# Fitting a nanobody to the PEX13 SH3 domain

How does one protein grip a surface that is partly greasy and partly polar? Nonpolar side chains gain from being buried, but polar groups stripped of water need new hydrogen-bond partners. This site on the SH3 domain of Caenorhabditis elegans peroxisomal membrane protein PEX13 presents both demands, with hydrophobic strand residues beside a polar, acidic loop.

The target: APHYTAQALFDFQASNEQELSFMNGETLRVAPKEEQPRVRGWLLASVADGSRIGLVPINYVRIVGK

The starting nanobody: EVQLQASGGGLVQAGGSLRLSCAASGSILDFFSMAWYRQSPGKERELVAKSFFSRLTYADSVKGRFTISNDAAKNTVDLQMNSLKPEDTAVYYCNARPIVLGRPPDDDNGVWGQGTQVTVSS

A model of the two together, with the target as the first chain:
Amino acid sequence: APHYTAQALFDFQASNEQELSFMNGETLRVAPKEEQPRVRGWLLASVADGSRIGLVPINYVRIVGK
Amino acid sequence: EVQLQASGGGLVQAGGSLRLSCAASGSILDFFSMAWYRQSPGKERELVAKSFFSRLTYADSVKGRFTISNDAAKNTVDLQMNSLKPEDTAVYYCNARPIVLGRPPDDDNGVWGQGTQVTVSS
């Protein structure tokens, strides 16, 4: 399934290797539902070029499309 | 809790193929890292292949020959091993590290399966 595009609403600094750091306004790629872990409040996402991946807080991003 | 069961090892001639399978007793989506390691007698355990979320990495010695794959529906992590060489002979172990938000564990070893022996004859 395709990834979704999201835009970061705030800066976020990862506190461990499972989380993804990003800057306000950054475009992120959100994994399709079937690849999402069952972790309430978090989404699996990557930076636009796919070089970094990790969990992002749901309320720090806005899904904007494909 | 979650247990891992590795299978698929055996004796094979050089150039042959084997497929290892690691079955989890729970959802593999609850882990951020699923990996295969191997250990030969007298050597340190070494990473062979890892699935970090959706990102795959391989040891240089196996690139192009081994493929790791996850199946969330079956809760398995497989290692397809092609073009096997005698130096691939080892006990292979699967490992999974659970997602833990907030305070990460001091030791990030996670859960280990029992080893499965792979022997490649020349």

All structures and binding effects here come from computation, not experiment. Numbering runs sequentially along each chain, without an antibody scheme. Each step mutates the working design, the best binder so far, mostly in its binding loops, CDR1 to CDR3.

## Phe32 to Gly, Leu101 to Tyr

How is predicted binding affected by Phe32 to Gly with Leu101 to Tyr? Negatively. In CDR1, Phe32 rests against the target's Glu17 and Gln18, while CDR3's Leu101 meets target Val39 and Trp42. Glycine removes one packing surface and tyrosine enlarges the other. No reliable pose emerges, and either could be responsible.

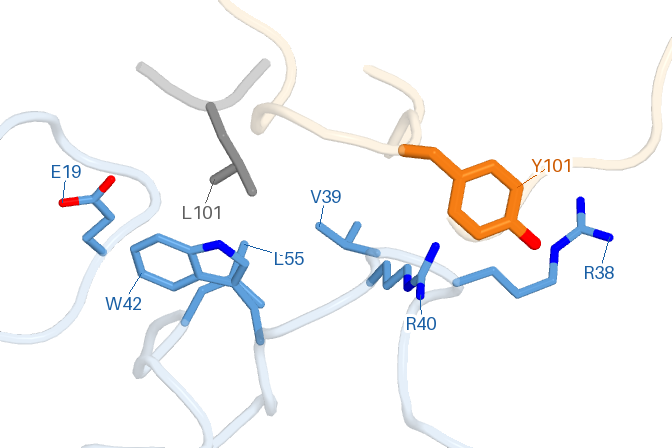
Leu101 to Tyr overlaid on the earlier pose near Val39 and Trp42, with the old side chain gray, the new orange and target residues blue. Dashes in these pictures mark polar contacts in a single prediction; some don't hold up in repeat predictions, and the text doesn't count them.

## Phe32 to Asn

Suppose someone swaps Phe32 to Asn. Is that a predicted upgrade? No, more of a wash. Asparagine gives up packing against target Glu17 but stays against Gln18 and hydrogen-bonds to it. The bond may offset the lost surface. Phe32 stays.

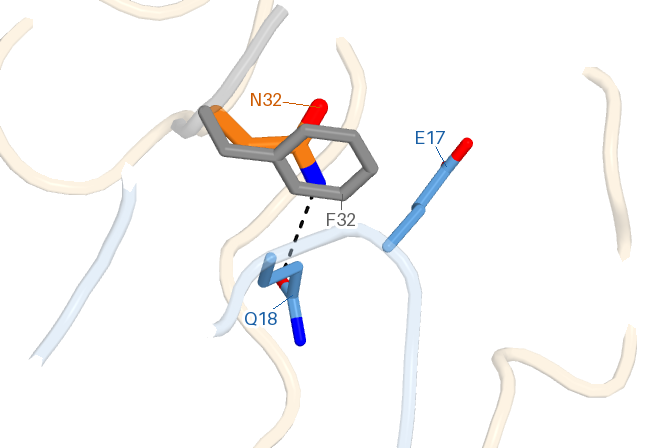
Phe32 to Asn beside target Glu17 and Gln18.

## Ser27 to Thr, Gly102 to Ser

Briefly, what do Ser27 to Thr and Gly102 to Ser do to modelled binding? They impair it, leaving the pose uncertain. Ser27 in CDR1 only grazes target Arg38, and Gly102 in CDR3 brushes Ser15, Asn16 and Glu19. Such light contacts explain little, though the loop may need glycine's flexibility.

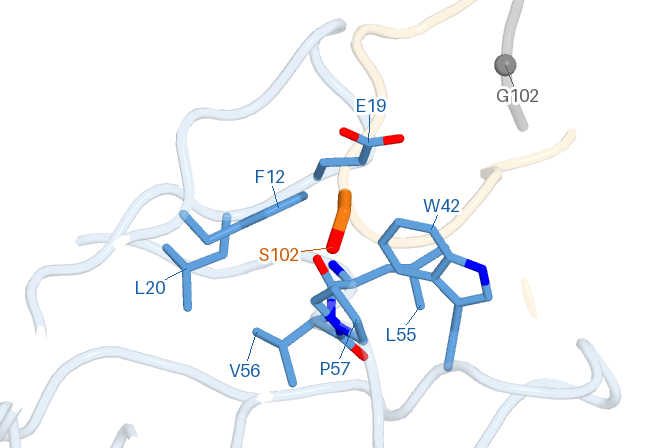
Gly102 to Ser overlaid on the earlier pose near target Glu19, Trp42 and Leu55.

## Leu101 to Pro

Suppose Leu101 to Pro is introduced. What happens to binding? It is predicted to improve greatly. Proline keeps leucine's contacts with target Val39 and Trp42 and adds Leu55. The backbones of binder Gly102 and Arg103 also gain hydrogen bonds to target Glu19 and Asn16, respectively.

SH3 domains commonly cradle proline against tryptophan, and the rigid ring probably also positions the neighboring backbone. Pro101 joins the working design.

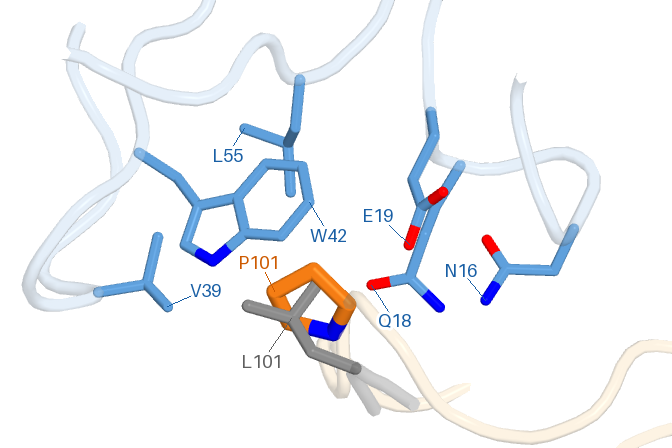
Leu101 to Pro among target Val39, Trp42 and Leu55.

## Phe32 to Tyr, Pro105 to Thr

Which is predicted to bind more tightly, the working design or a variant with Phe32 to Tyr and Pro105 to Thr? The working design, by far. Tyrosine adds a hydroxyl to the ring lying on target Glu17 and Gln18, and threonine replaces a proline skimming target Ser15. The variant finds no dependable pose, so the cause is unresolved.

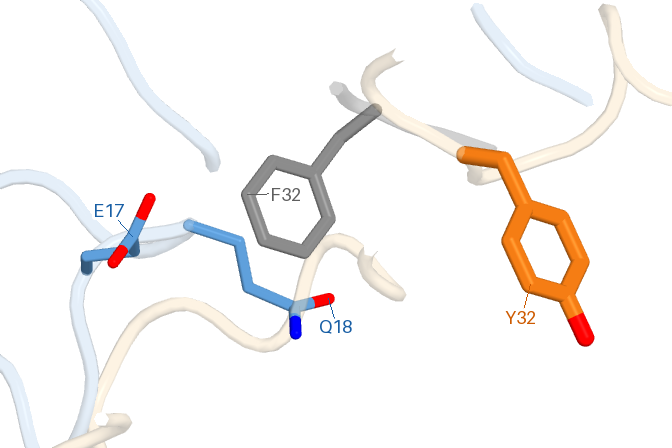
Phe32 to Tyr overlaid on the earlier pose beside target Glu17 and Gln18.

## Phe53 to Val, Pro101 to Tyr

How does modelled binding respond to Phe53 to Val with Pro101 to Tyr? Very badly, with no trustworthy pose. Phe53 in CDR2 spans target Gln18, Leu44, Gly54 and Leu55, which valine is probably too short to cover. Tyrosine may meanwhile crowd proline's seat on target Trp42.

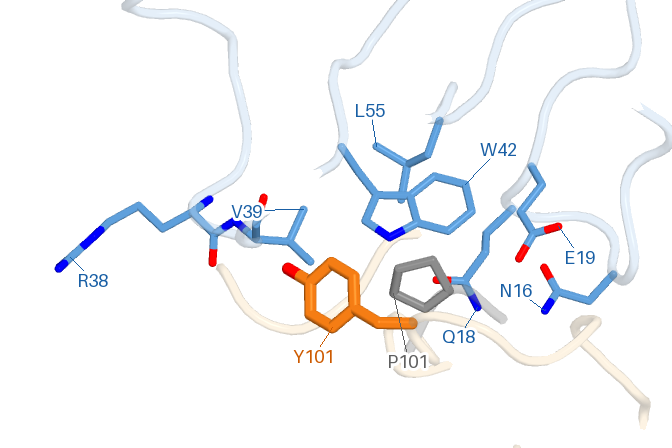
Pro101 to Tyr overlaid on the earlier pose near target Val39, Trp42 and Leu55.

## Phe52 to His, Gly102 to Asn

Would Phe52 to His plus Gly102 to Asn be an upgrade? No, a steep predicted downgrade, and the pose becomes uncertain. Histidine offers target Ile53 a more polar partner than phenylalanine. Asparagine adds bulk where glycine's backbone bonds to target Glu19. Either could upset the fit.

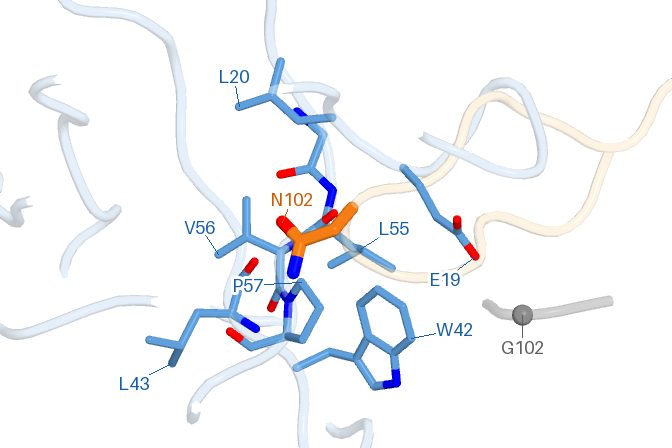
Gly102 to Asn overlaid on the earlier pose near target Glu19, Trp42 and Leu55.

## Phe52 to Leu, Phe53 to Lys, Pro98 to Leu, Val100 to Ile

What about Phe52 to Leu, Phe53 to Lys, Pro98 to Leu and Val100 to Ile together? They sharply impair predicted binding, and no credible pose remains. Pro98 grazes target Gln18, and Val100's backbone bonds to it. CDR2 loses both rings, and placing lysine's charge by target Leu44 and Leu55 is a plausible, unproven culprit.

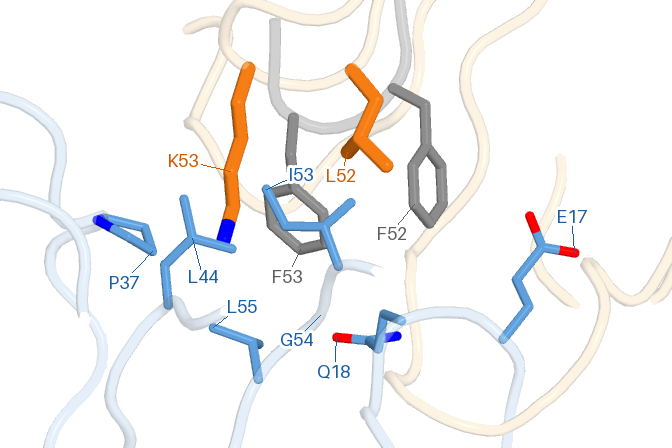
Phe53 to Lys and Phe52 to Leu overlaid on the earlier pose near target Leu44, Ile53 and Leu55.

## Phe53 to Trp, Arg55 to Tyr, Gly102 to Phe, Pro105 to Ala

Suppose Phe53 to Trp, Arg55 to Tyr, Gly102 to Phe and Pro105 to Ala arrive together. What happens? Binding is expected to weaken severely. Large rings replace the packed Phe53, the tiny Gly102, and Arg55, which hydrogen-bonds to target Gly50's backbone. Crowding is possible, but without a reliable pose no single mutation can be blamed.

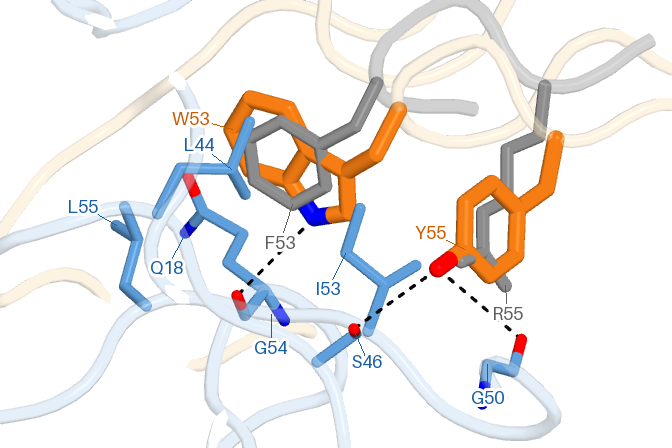
Phe53 to Trp and Arg55 to Tyr near target Leu44, Gly50, Ile53 and Leu55.

## Arg55 to Ile

Compare the Arg55 to Ile variant with the working design: which binds more tightly in the model? The working design does. Both CDR2 side chains lie against target Ile53, but isoleucine cannot donate arginine's hydrogen bond to the Gly50 backbone. That loss likely explains the decline.

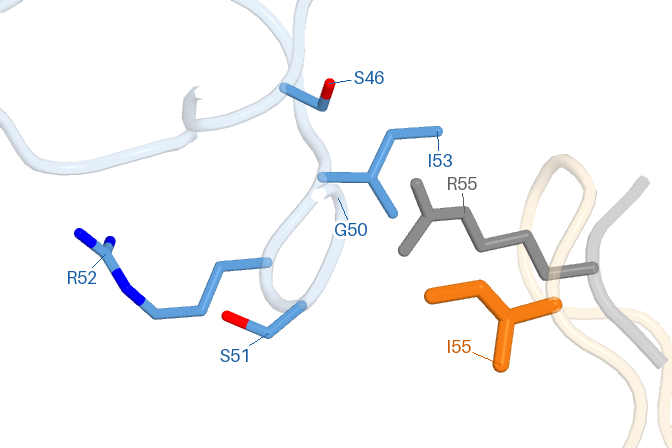
Arg55 to Ile near target Gly50 and Ile53.

## Pro104 to Arg, Pro105 to Ala

How is predicted binding affected by Pro104 to Arg with Pro105 to Ala? Positively. Both prolines only skim target Ser15, as does the new arginine. Ala105, however, makes a backbone-to-backbone hydrogen bond with Ser15 and nestles against Asn16, and binder Arg103 gains a backbone bond to Ser15.

Removing prolines frees backbone NH groups and may let CDR3 settle along this polar loop. Both mutations are kept, sharing the credit.

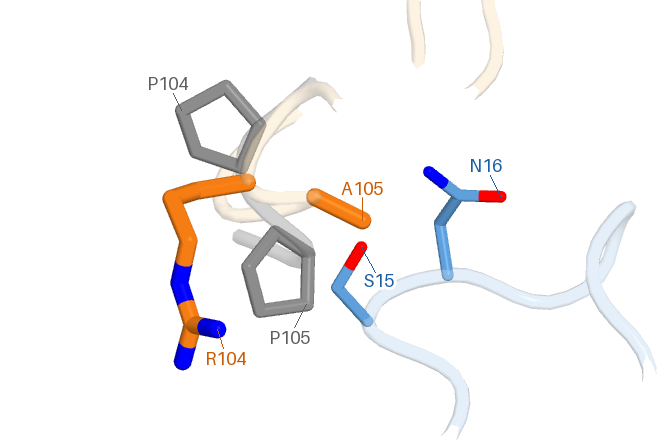
Pro104 to Arg and Pro105 to Ala beside target Ser15 and Asn16.

## Phe32 to Leu, Pro98 to Arg

Suppose someone swaps in Phe32 to Leu and Pro98 to Arg. Is that an upgrade? No, a large computed downgrade. Leucine still meets target Glu17 and Gln18, but Arg98 loses the backbone bond that Pro98 now makes to Gln18. Binder Pro101 also leaves Gln18 and Leu55, and Arg103 loses its bond to Ser15, suggesting that CDR3 shifts.

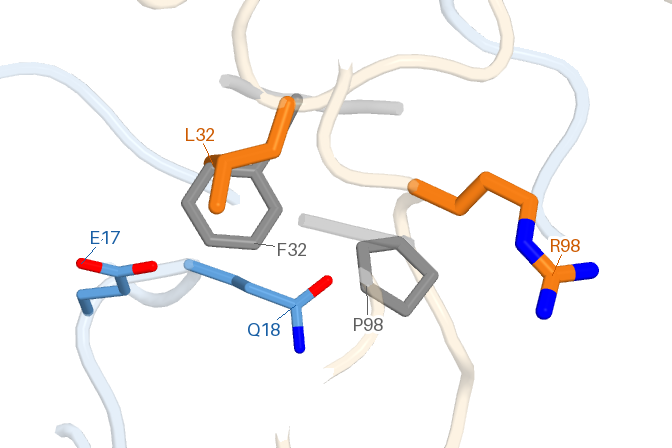
Phe32 to Leu and Pro98 to Arg near target Glu17 and Gln18.

## Phe32 to Ile, Ile99 to Lys, Pro101 to Asp, Arg103 to Gln

Briefly, what of Phe32 to Ile, Ile99 to Lys, Pro101 to Asp and Arg103 to Gln? They badly impair modelled binding, leaving no convincing pose. Ile99 covers target Pro37 and Val39, and Pro101 sits on Trp42 and its neighbors. Charges are probably costly to bury there, though the other mutations may contribute.

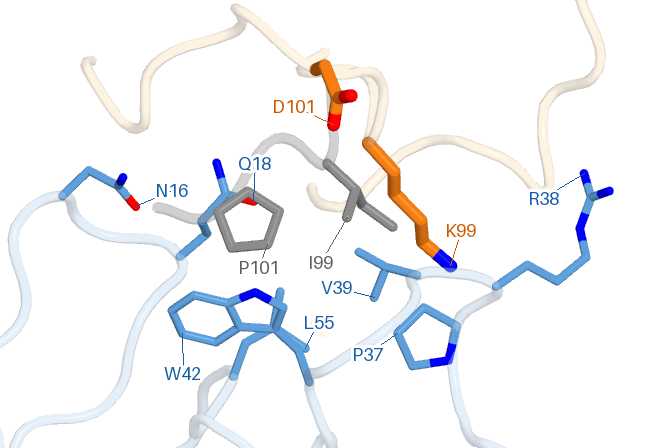
Ile99 to Lys and Pro101 to Asp overlaid on the earlier pose near target Pro37, Val39 and Trp42.

## Gly110 to Asp

Suppose Gly110 to Asp is introduced. What happens to binding? It is predicted to weaken greatly. Neither residue touches the target consistently, so contacts offer no explanation. Perhaps CDR3 needs glycine's flexibility here, or tolerates no more acid near its own aspartates.

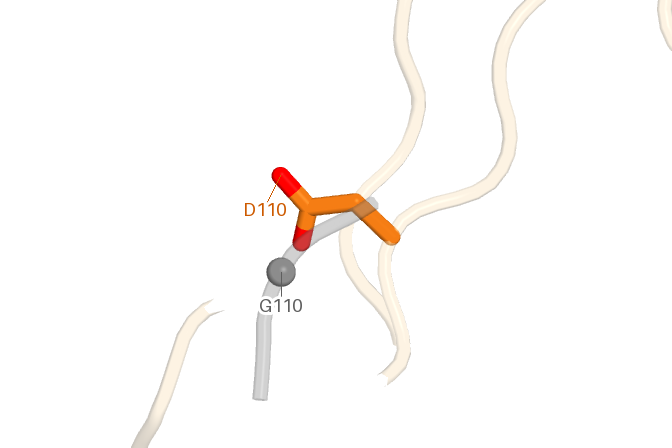
Gly110 to Asp, with no target residue close enough to draw.

## Asp30 to Arg, Pro98 to Ile, Pro101 to Ser, Arg103 to Ala

Which binds more tightly in the model, the working design or one with Asp30 to Arg, Pro98 to Ile, Pro101 to Ser and Arg103 to Ala? The working design, by a wide margin. Reversing Asp30's charge removes its salt bridge to target Arg38. Ser101 and Ala103 hold no lasting contacts, Ile98 merely brushes target Gln18, and Gly102's bond to target Glu19 disappears. Much of CDR3 seems to let go.

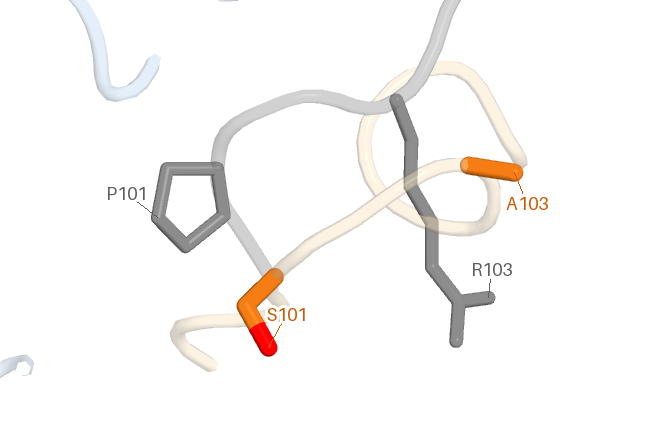
Pro101 to Ser and Arg103 to Ala, with the old binder overlaid on the new pose and no target residue within drawing range.

## Leu29 to Tyr, Pro98 to Asn

How is predicted binding affected by Leu29 to Tyr with Pro98 to Asn? It isn't, really. Position 29 makes no stable contact either way, and Asn98 keeps the bond to target Gln18, which uses the backbone and so need not depend on proline. Neither mutation is kept.

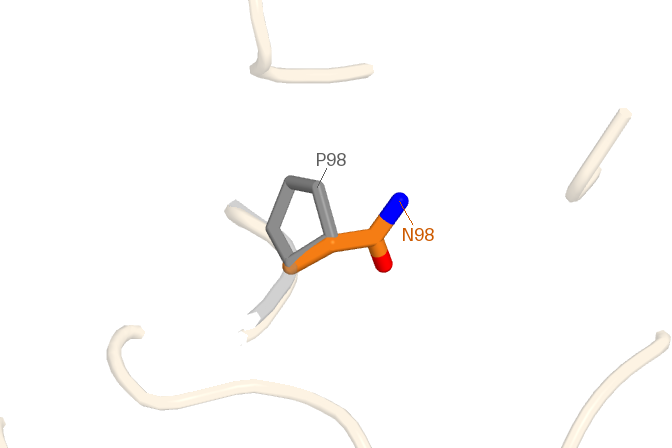
Pro98 to Asn, with no target residue near enough to show.

## Met34 to Leu, Ser54 to Gly, Pro98 to Leu, Asp106 to Gly

Would Met34 to Leu, Ser54 to Gly, Pro98 to Leu and Asp106 to Gly be an upgrade? Yes, a predicted upgrade. Leu98 preserves the backbone bond to target Gln18, and the other positions make no persistent contact before or after. The gain is unexplained by these contacts and may reflect loop shape. All four are kept.

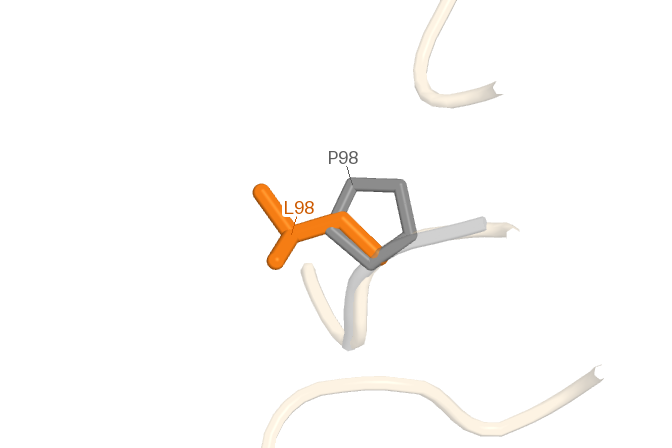
Pro98 to Leu, with no target residue in drawing range.

## What the target wants

The best design overall carries Leu34, Gly54, Leu98, Pro101, Arg104, Ala105 and Gly106. It has a confidently modelled interface and is predicted to bind far better than the start.

Its sequence: EVQLQASGGGLVQAGGSLRLSCAASGSILDFFSLAWYRQSPGKERELVAKSFFGRLTYADSVKGRFTISNDAAKNTVDLQMNSLKPEDTAVYYCNARLIVPGRRAGDDNGVWGQGTQVTVSS

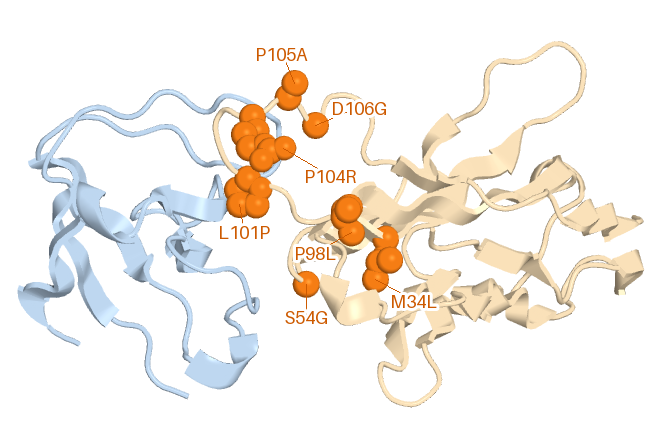
The final complex, with the target pale blue, the binder pale orange and mutated side chains as orange spheres.

The predictions favor compact nonpolar residues in CDR3: proline at 101 against target Val39, Trp42 and Leu55, and Ile99 over Pro37 and Val39. In CDR2, they favor Phe52 on target Ile53, Phe53 across Leu44 and Leu55, and Arg55 bonding to the Gly50 backbone.

The target's polar loop is met largely by backbone, with binder residues 98 and 100 bonding to Gln18 and Gly102 to Glu19. Binder Arg97 adds a salt bridge to Glu17, beside which position 32 accepts phenylalanine or asparagine. Replacing prolines 104 and 105 together is also favored.

The predictions argue against losing Arg55's hydrogen bond or putting aspartate at 110. Less certainly, since these only appear in combination, they disfavor replacing Phe53, giving Gly102 a side chain, or placing charges against the hydrophobic patch.